# Side-chain swaps in a nanobody modelled against ammonia monooxygenase

The starting design was a 118-residue nanobody (VHH) set against an alphaproteobacterial ammonia monooxygenase sequence, possibly a single domain of the protein. All structures and binding outcomes here were computed, and none was measured.

Target: MAKAKIIDGHVFIHCPGCKRRHALNIDPANGRPAWGFNGNLDRPTFEPSLLERSGHYVSGQPQPPDCWLCNRAAAEDKKNYVCGVCHSFIRDGNIEFLGDSTHELAGKKVPLPDLESAD

Starting nanobody: QVQLVESGGGLVQAGGSLRLSCAASGSIFSYADIGWYRQAPGKQRDFLAVIIDPGRTVYADSVKGRFTISRDNAKNTAYLQMNSLKVEDTAVYYCAAYSNTNLYTEYWGQGTQVTVSS

A model of the two together, with the target as the first chain:
Amino acid sequence: MAKAKIIDGHVFIHCPGCKRRHALNIDPANGRPAWGFNGNLDRPTFEPSLLERSGHYVSGQPQPPDCWLCNRAAAEDKKNYVCGVCHSFIRDGNIEFLGDSTHELAGKKVPLPDLESAD
Amino acid sequence: QVQLVESGGGLVQAGGSLRLSCAASGSIFSYADIGWYRQAPGKQRDFLAVIIDPGRTVYADSVKGRFTISRDNAKNTAYLQMNSLKVEDTAVYYCAAYSNTNLYTEYWGQGTQVTVSS
């Protein structure tokens, strides 16, 4: 079963840590940084690492304290909002999360799940 | 490259409801977070809501309880359900998609007009 899918110059994988898909650009002509990709959808390898920051939507800003979203959210939502970091290497169909990841798989190496065709 | 298109705007009576849609070209919504903003004439653009896949949401105080953001990743579409509309909700509404995968990127739609009459 394939663990990756190519759409529109991007390779999509399902991240078991974030429980959502990540898209890695492999087309250097589209004006964004491109990953090296071994071309294997069953056992994908990418270079370099993947650093996903979720929950922060501030144009041109990194993580807190200057996070625009954290500064503007309703007070009760701030209690339930967790800015996320997912930092990993993807090699030979496995994903290895670095310890700075903010989810339950931080520091662990697991197989990438099979990518569902409905996605 | 990525195109976002809002729809569903229009004229509505105060107390009424509208549902806005934001459709994306390509598959950006599979990995992006999606926000809704609005801008009234002569005002700065104002944050309304954001949805973080798969369903975490954050709202501005001004719309919490009245507006609901949702997304359908399979259709590359996000929605803003607006209830109990007030005249002060009159604005151009924008959707935006954000990705912070090694590099922060953002994409904006062209906007859709919402006019609330008393």

Numbering is sequential along each chain, not by an antibody scheme. The binder's CDR1 lay against target F12, A23 and R32, and its D33 formed a salt bridge with target R20. CDR2 and the nearby framework covered the target stretch from W68 to Y81, while CDR3 reached target P33, W35 and S49 to R53. Each round applied swaps to the running best, initially this design. Swapped residues always belong to the binder.

## Round 1: I52T + D53S

In CDR2, I52 packed against target Y81, and D53 grazed target R20 and R21. Predicted affinity was lower, and the variant could not be placed with confidence. Reduced hydrophobic bulk, a missing negative charge beside the arginines, or both may have been responsible.

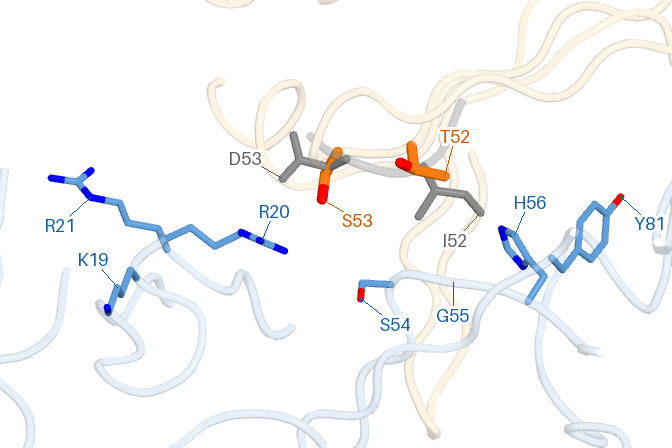
I52T + D53S near target R20, R21 and Y81, with old side chains in gray, new ones in orange and target residues in blue. Throughout, dashed lines are the polar contacts of just the one model drawn; the text follows the consensus of the predictions, so the two can differ.

## Round 2: D53Q

D53, at the edge of target R20 and R21, was next replaced alone. This variant was expected to be a weaker binder and had no reliable pose. Serine and glutamine are both neutral, suggesting that the aspartate's charge mattered despite its light contact.

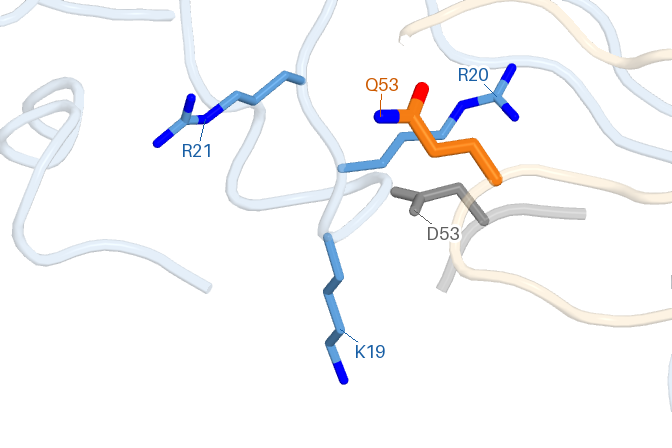
D53Q beside target K19, R20 and R21.

## Round 3: V58Y + Y98W

Binder V58 sat among target L69, A73, D77 and Y81, whereas Y98 in CDR3 had no consistent partner. Predicted affinity fell, and no dependable pose emerged. Tyrosine may have crowded the space around the valine, although the tryptophan could also have contributed.

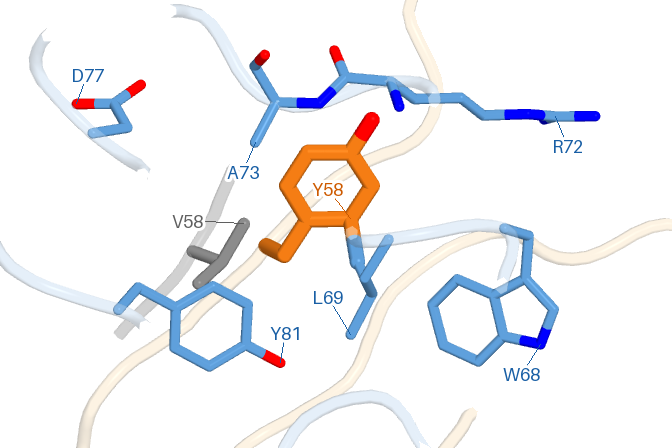
V58Y among target L69, A73, D77 and Y81.

## Round 4: L103F + T105Y

In CDR3, L103 rested on target P33, and T105 brushed target R32. The pair gave higher predicted affinity and became the running best. F103 stayed on P33, and Y105 now packed against R32. Aromatic rings offer broad faces to proline and arginine, which plausibly outweighed the loss of binder Y59 and K64 contacts with target D77, and of binder D61 with target A74.

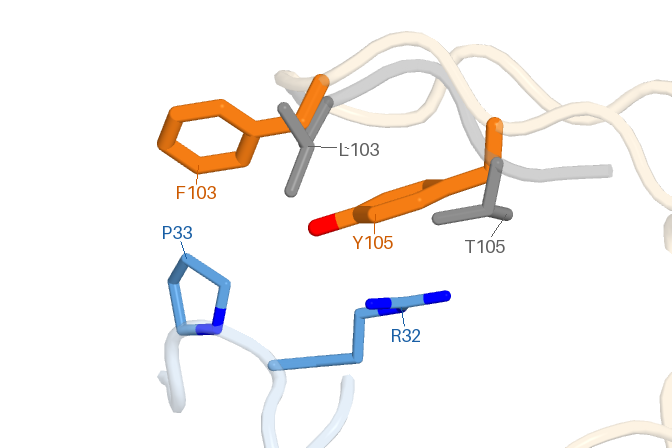
L103F + T105Y beside target R32 and P33.

## Round 5: S27L + Y59D

S27 in CDR1 touched target F12, while Y59 in CDR2 no longer had a steady contact. A much weaker binder was predicted, with no trustworthy pose. An aspartate near target E76 and D77 could have been repelled, but the leucine's effect was not separated.

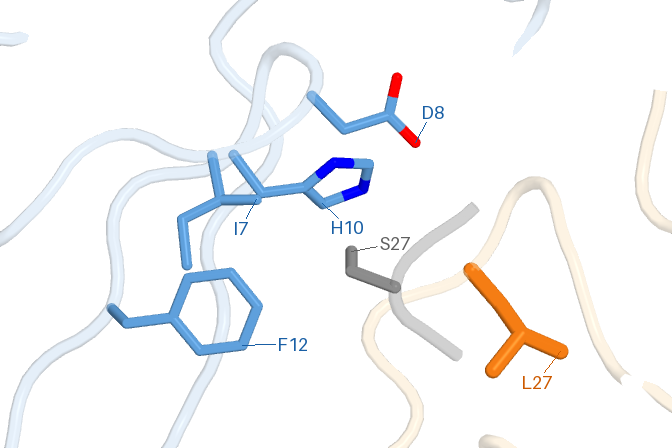
S27L near target D8, H10 and F12, with the variant overlaid on the earlier design's pose.

## Round 6: V58I + N102V

Binder V58 packed on target Y81. N102 in CDR3 lay against target W35, L50 and L51 and hydrogen-bonded to the backbone of S49 and L51. Predicted affinity dropped sharply, and the pose was uncertain. Valine lacks a polar side chain to offer that backbone, though extra bulk at 58 was another possible cause.

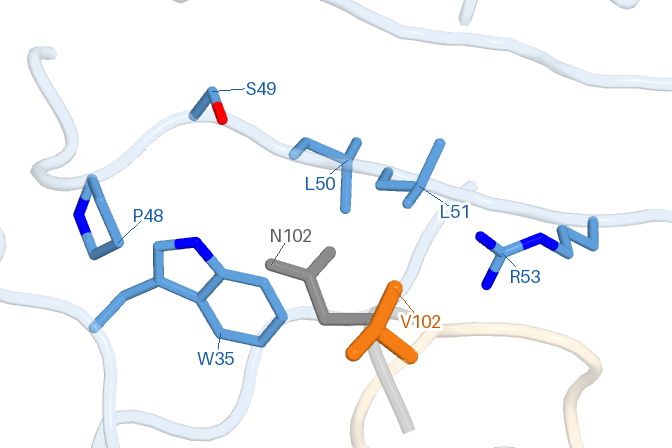
N102V near target W35, S49, L50 and L51.

## Round 7: Y59R

Y59, still without a steady partner, was swapped alone. The result was expected to be a stronger binder and became the running best. R59 formed a salt bridge with target D77, and its backbone bonded to target A74 and D77, as the tyrosine's had at the start. The pose shifted: binder Y31 gained target H10, D33 bonded to target Y81, R56 bonded to the target K19 backbone, and S27 left target F12. A positive charge probably helped anchor CDR2 on this acidic helix.

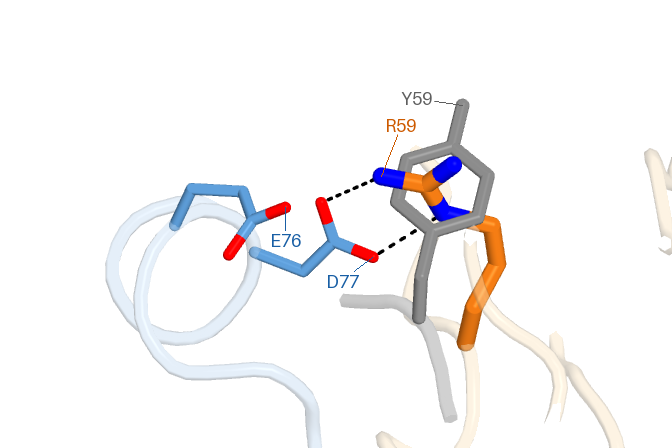
Y59R beside target E76 and D77.

## Round 8: I52S

I52 still lay against target Y81. With serine there, predicted affinity was lower. S52 made no lasting contact, and binder V50 packed on Y81 instead, apparently without making up the loss. The aromatic ring seemed to need a sizeable nonpolar partner at 52.

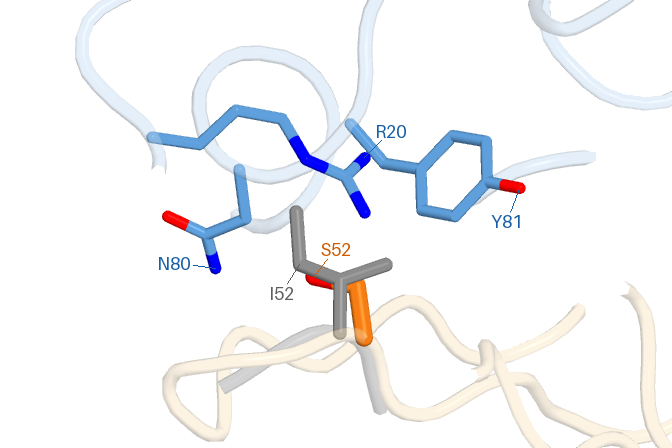
I52S near target R20, N80 and Y81.

## Round 9: S27T + R56K

S27 hydrogen-bonded to target D8, and R56 to the target K19 backbone. Predicted affinity was essentially unchanged, so the running best stayed. T27 packed on D8, while K56 kept the K19 bond and touched target N80. As another long, positive hydrogen-bond donor, lysine could evidently stand in for arginine here.

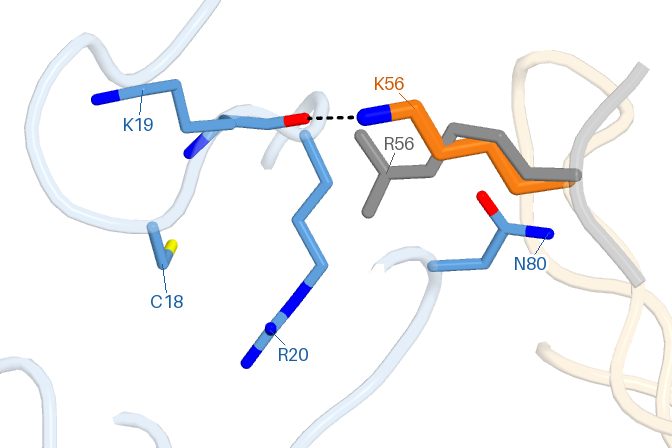
R56K beside target K19, R20 and N80.

## Round 10: P54Q + R59Y + Y104R

P54 had no regular contact, R59 held target A74 and D77, and Y104 packed on target V58 and bonded to target Q61. The combination was expected to be a far weaker binder, and no credible pose was found. Removing the D77 salt bridge was a plausible cause, though the swaps were not tested apart.

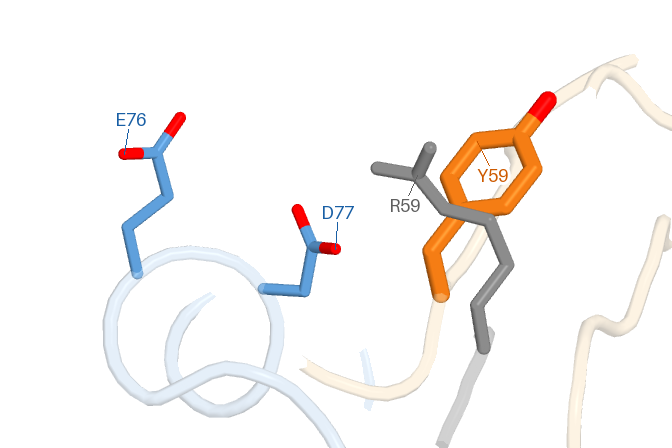
R59Y beside target E76 and D77.

## Round 11: Y31S + N102Q

Y31 covered target H10, F12 and A23, and N102 lay along target W35 and S49 to L51. Predicted affinity was much lower. Q102 kept the bonds to the target backbone but lost W35 and L50. S31 touched target R20, H22 and A23, while binder S27 and I28 took over F12 and H10. CDR2 also lost its bonds to target K19 and N80, and binder D33 its bond to target Y81, so the swaps may have unsettled the wider interface.

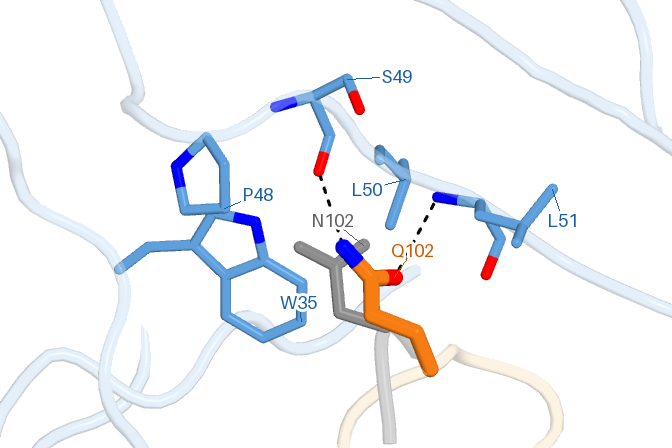
N102Q near target W35, S49, L50 and L51.

## Round 12: Y31G + R56S + N102P

These swaps replaced Y31 on target H10, F12 and A23, R56 at the target K19 backbone, and N102 along target S49 to L51. A far weaker binder was predicted, without a reliable pose. Glycine removes the ring, serine shortens the reach, and proline has no backbone NH to donate. Any of these could have hurt.

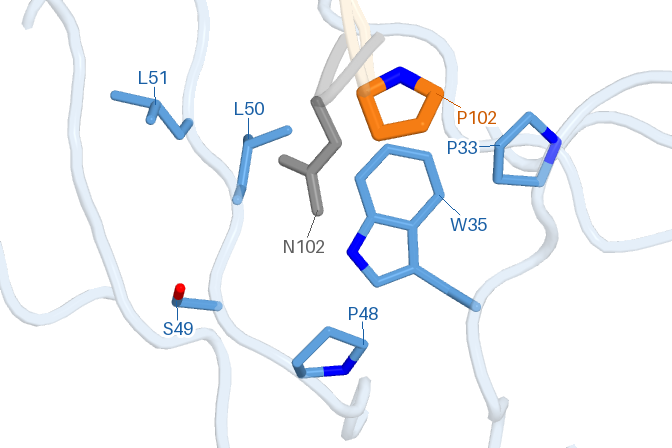
N102P near target W35 and P48 to L51.

## Round 13: R56Y + R59K

R56 bonded to the target K19 backbone, and R59 paired with target D77. Predicted affinity went down. Y56 packed on target Y81 instead of bonding to K19, K59 only grazed D77, and hydrogen bonds to target R72, N80 and Y81 disappeared. Positive charge alone may not have sufficed at 59, but the tyrosine confounded that reading.

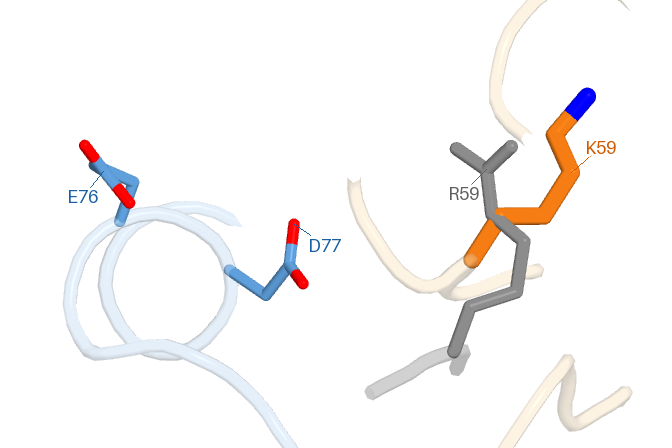
R59K beside target E76 and D77.

## Round 14: V58Y + N102F + F103Y

Binder V58 nestled among target L69, A73, D77 and Y81, N102 bonded to the target backbone, and F103 lay on target P33. This variant was expected to be a much weaker binder and could not be positioned confidently. New rings at 58 and 102 may have been too bulky for their sites.

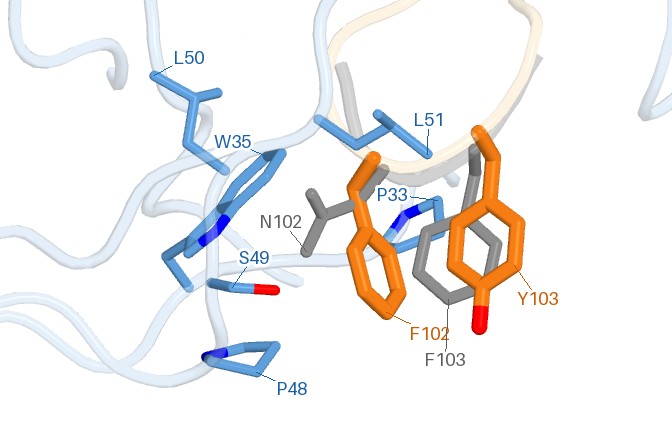
N102F + F103Y near target P33, W35 and S49 to L51.

## Round 15: S99N + N102D

S99 hydrogen-bonded to target R32, and N102 again lay along target W35 and S49 to L51. Predicted affinity stayed about level, and the swaps were not kept. Neither new residue made a steady contact, and binder T101 lost target W35 and E52. The contacts did not explain this tolerance, which cautioned against treating N102 as indispensable.

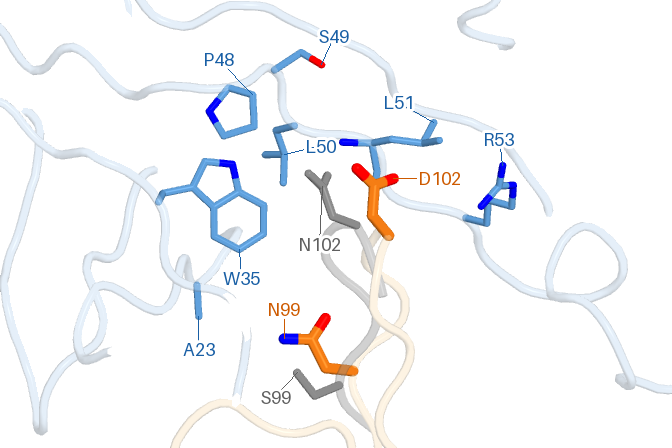
S99N + N102D near target A23, W35 and S49 to L51.

## Round 16: I52T + R59Y + Y98F

I52 packed on target Y81, R59 held target A74 and D77, and Y98 skimmed target Q61. The outcome was lower predicted affinity. T52 still touched Y81 and F98 gained target Y57 and V58, but Y59 scarcely reached D77, and binder R56 lost its bond to target K19. Binder K64 formed a salt bridge with D77, seemingly too little to offset the looser CDR2.

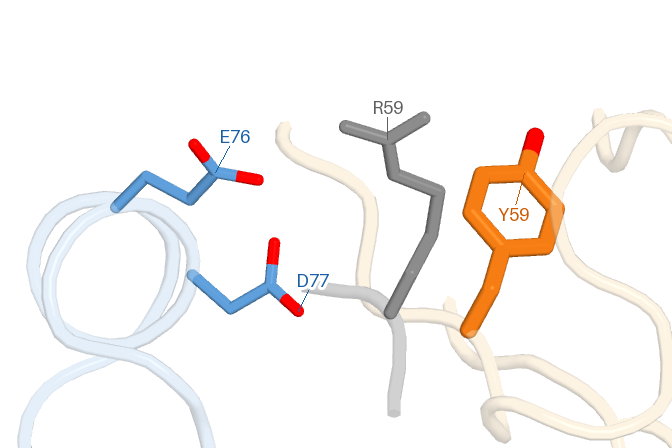
R59Y next to target E76 and D77.

## Round 17: F103V

F103 rested against target P33. Valine left predicted affinity much the same and was not carried forward. V103 made only glancing contact with P33, so a ring at 103 appeared dispensable. By inference, Y105 may have supplied more of the gain in round 4.

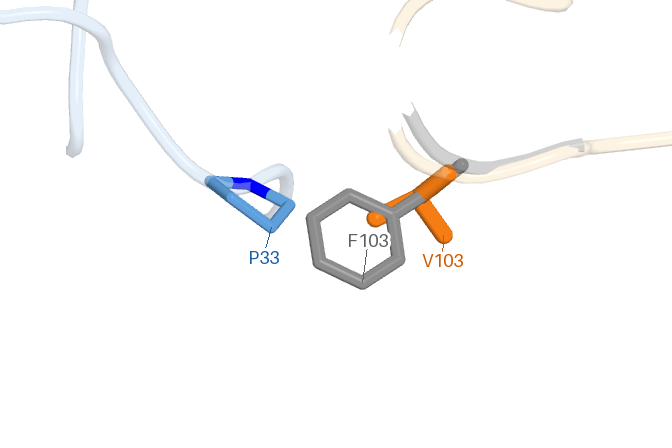
F103V beside target P33.

## Round 18: A32L + P54Q + Y104R

Neither A32 nor P54 had a steady target contact, while Y104 packed on target V58 and bonded to target Q61. This design was expected to be a stronger binder and became the running best. L32 remained without a partner, Q54 brushed target R21 and D119, R104 kept target V58 but lost Q61, and binder I28 gained target H10. These small changes did not clearly explain the improvement. Because P54Q and Y104R also appeared in round 10, the contrast suggested that keeping R59, adding L32, or both made the difference.

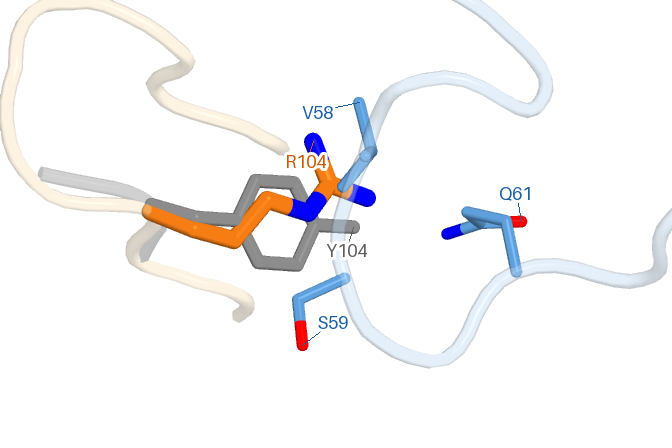
Y104R near target V58, S59 and Q61.

## Round 19: R56W

R56 now bonded to the backbone of target K19 and N80 and packed on N80. Predicted affinity fell steeply. W56 kept the packing but lost the hydrogen bonds, while binder V50 gained target Y81 and T101 added a backbone bond to target E52. A rigid indole probably could not replace a flexible, charged donor, consistent with the tolerance of lysine.

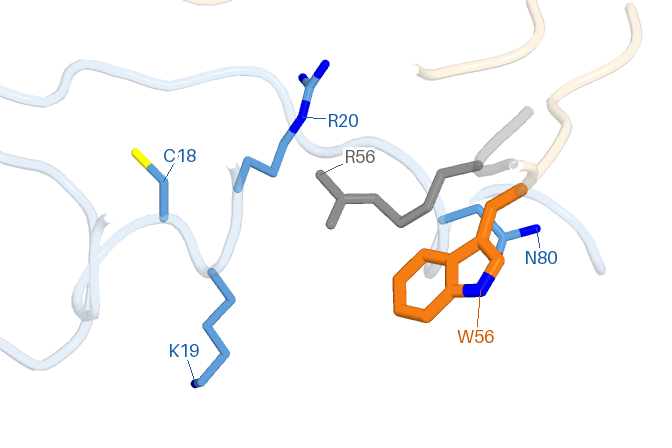
R56W beside target K19, R20 and N80.

## The best design and what the target favors

The round 18 design was the best overall, carrying A32L + P54Q + Y59R + L103F + Y104R + T105Y. Its predicted affinity was far higher than at the start, and its interface was modelled with moderate confidence.

Final nanobody: QVQLVESGGGLVQAGGSLRLSCAASGSIFSYLDIGWYRQAPGKQRDFLAVIIDQGRTVRADSVKGRFTISRDNAKNTAYLQMNSLKVEDTAVYYCAAYSNTNFRYEYWGQGTQVTVSS

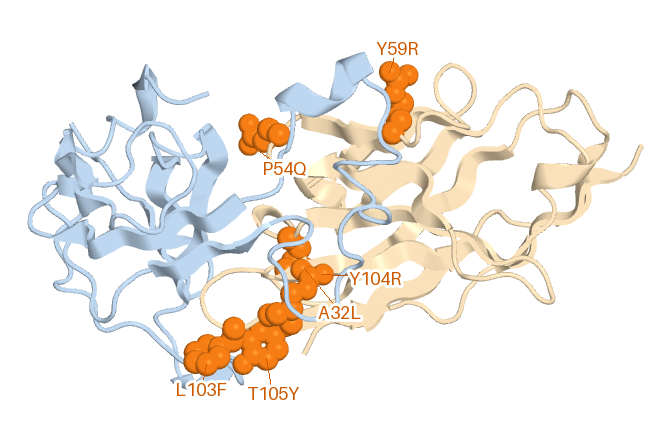
The whole final complex, with the target in pale blue, the binder in pale orange and side chains that differ from the start as orange spheres.

Single swaps gave the clearest guidance, all in CDR2. The predictions favored arginine at 59 against the acidic target helix at E76 and D77, and a long, positive donor at 56 for the backbone of target K19 and N80. They also favored isoleucine at 52 on target Y81 and aspartate at 53 beside target R20 and R21.

Combined swaps supported, less firmly, a compact valine at 58, tyrosine at 31 over target H10 and F12, and tyrosine at 105 on target R32. At 102, asparagine suited the backbone of target S49 and L51, although aspartate was tolerated alongside S99N. Position 103 accepted either valine or phenylalanine.

The predictions argued against aromatics at 56, small polar residues at 52, neutral residues at 53 and replacing R59. More tentatively, they disfavored shrinking 31, enlarging 58, and placing nonpolar residues or the longer glutamine at 102.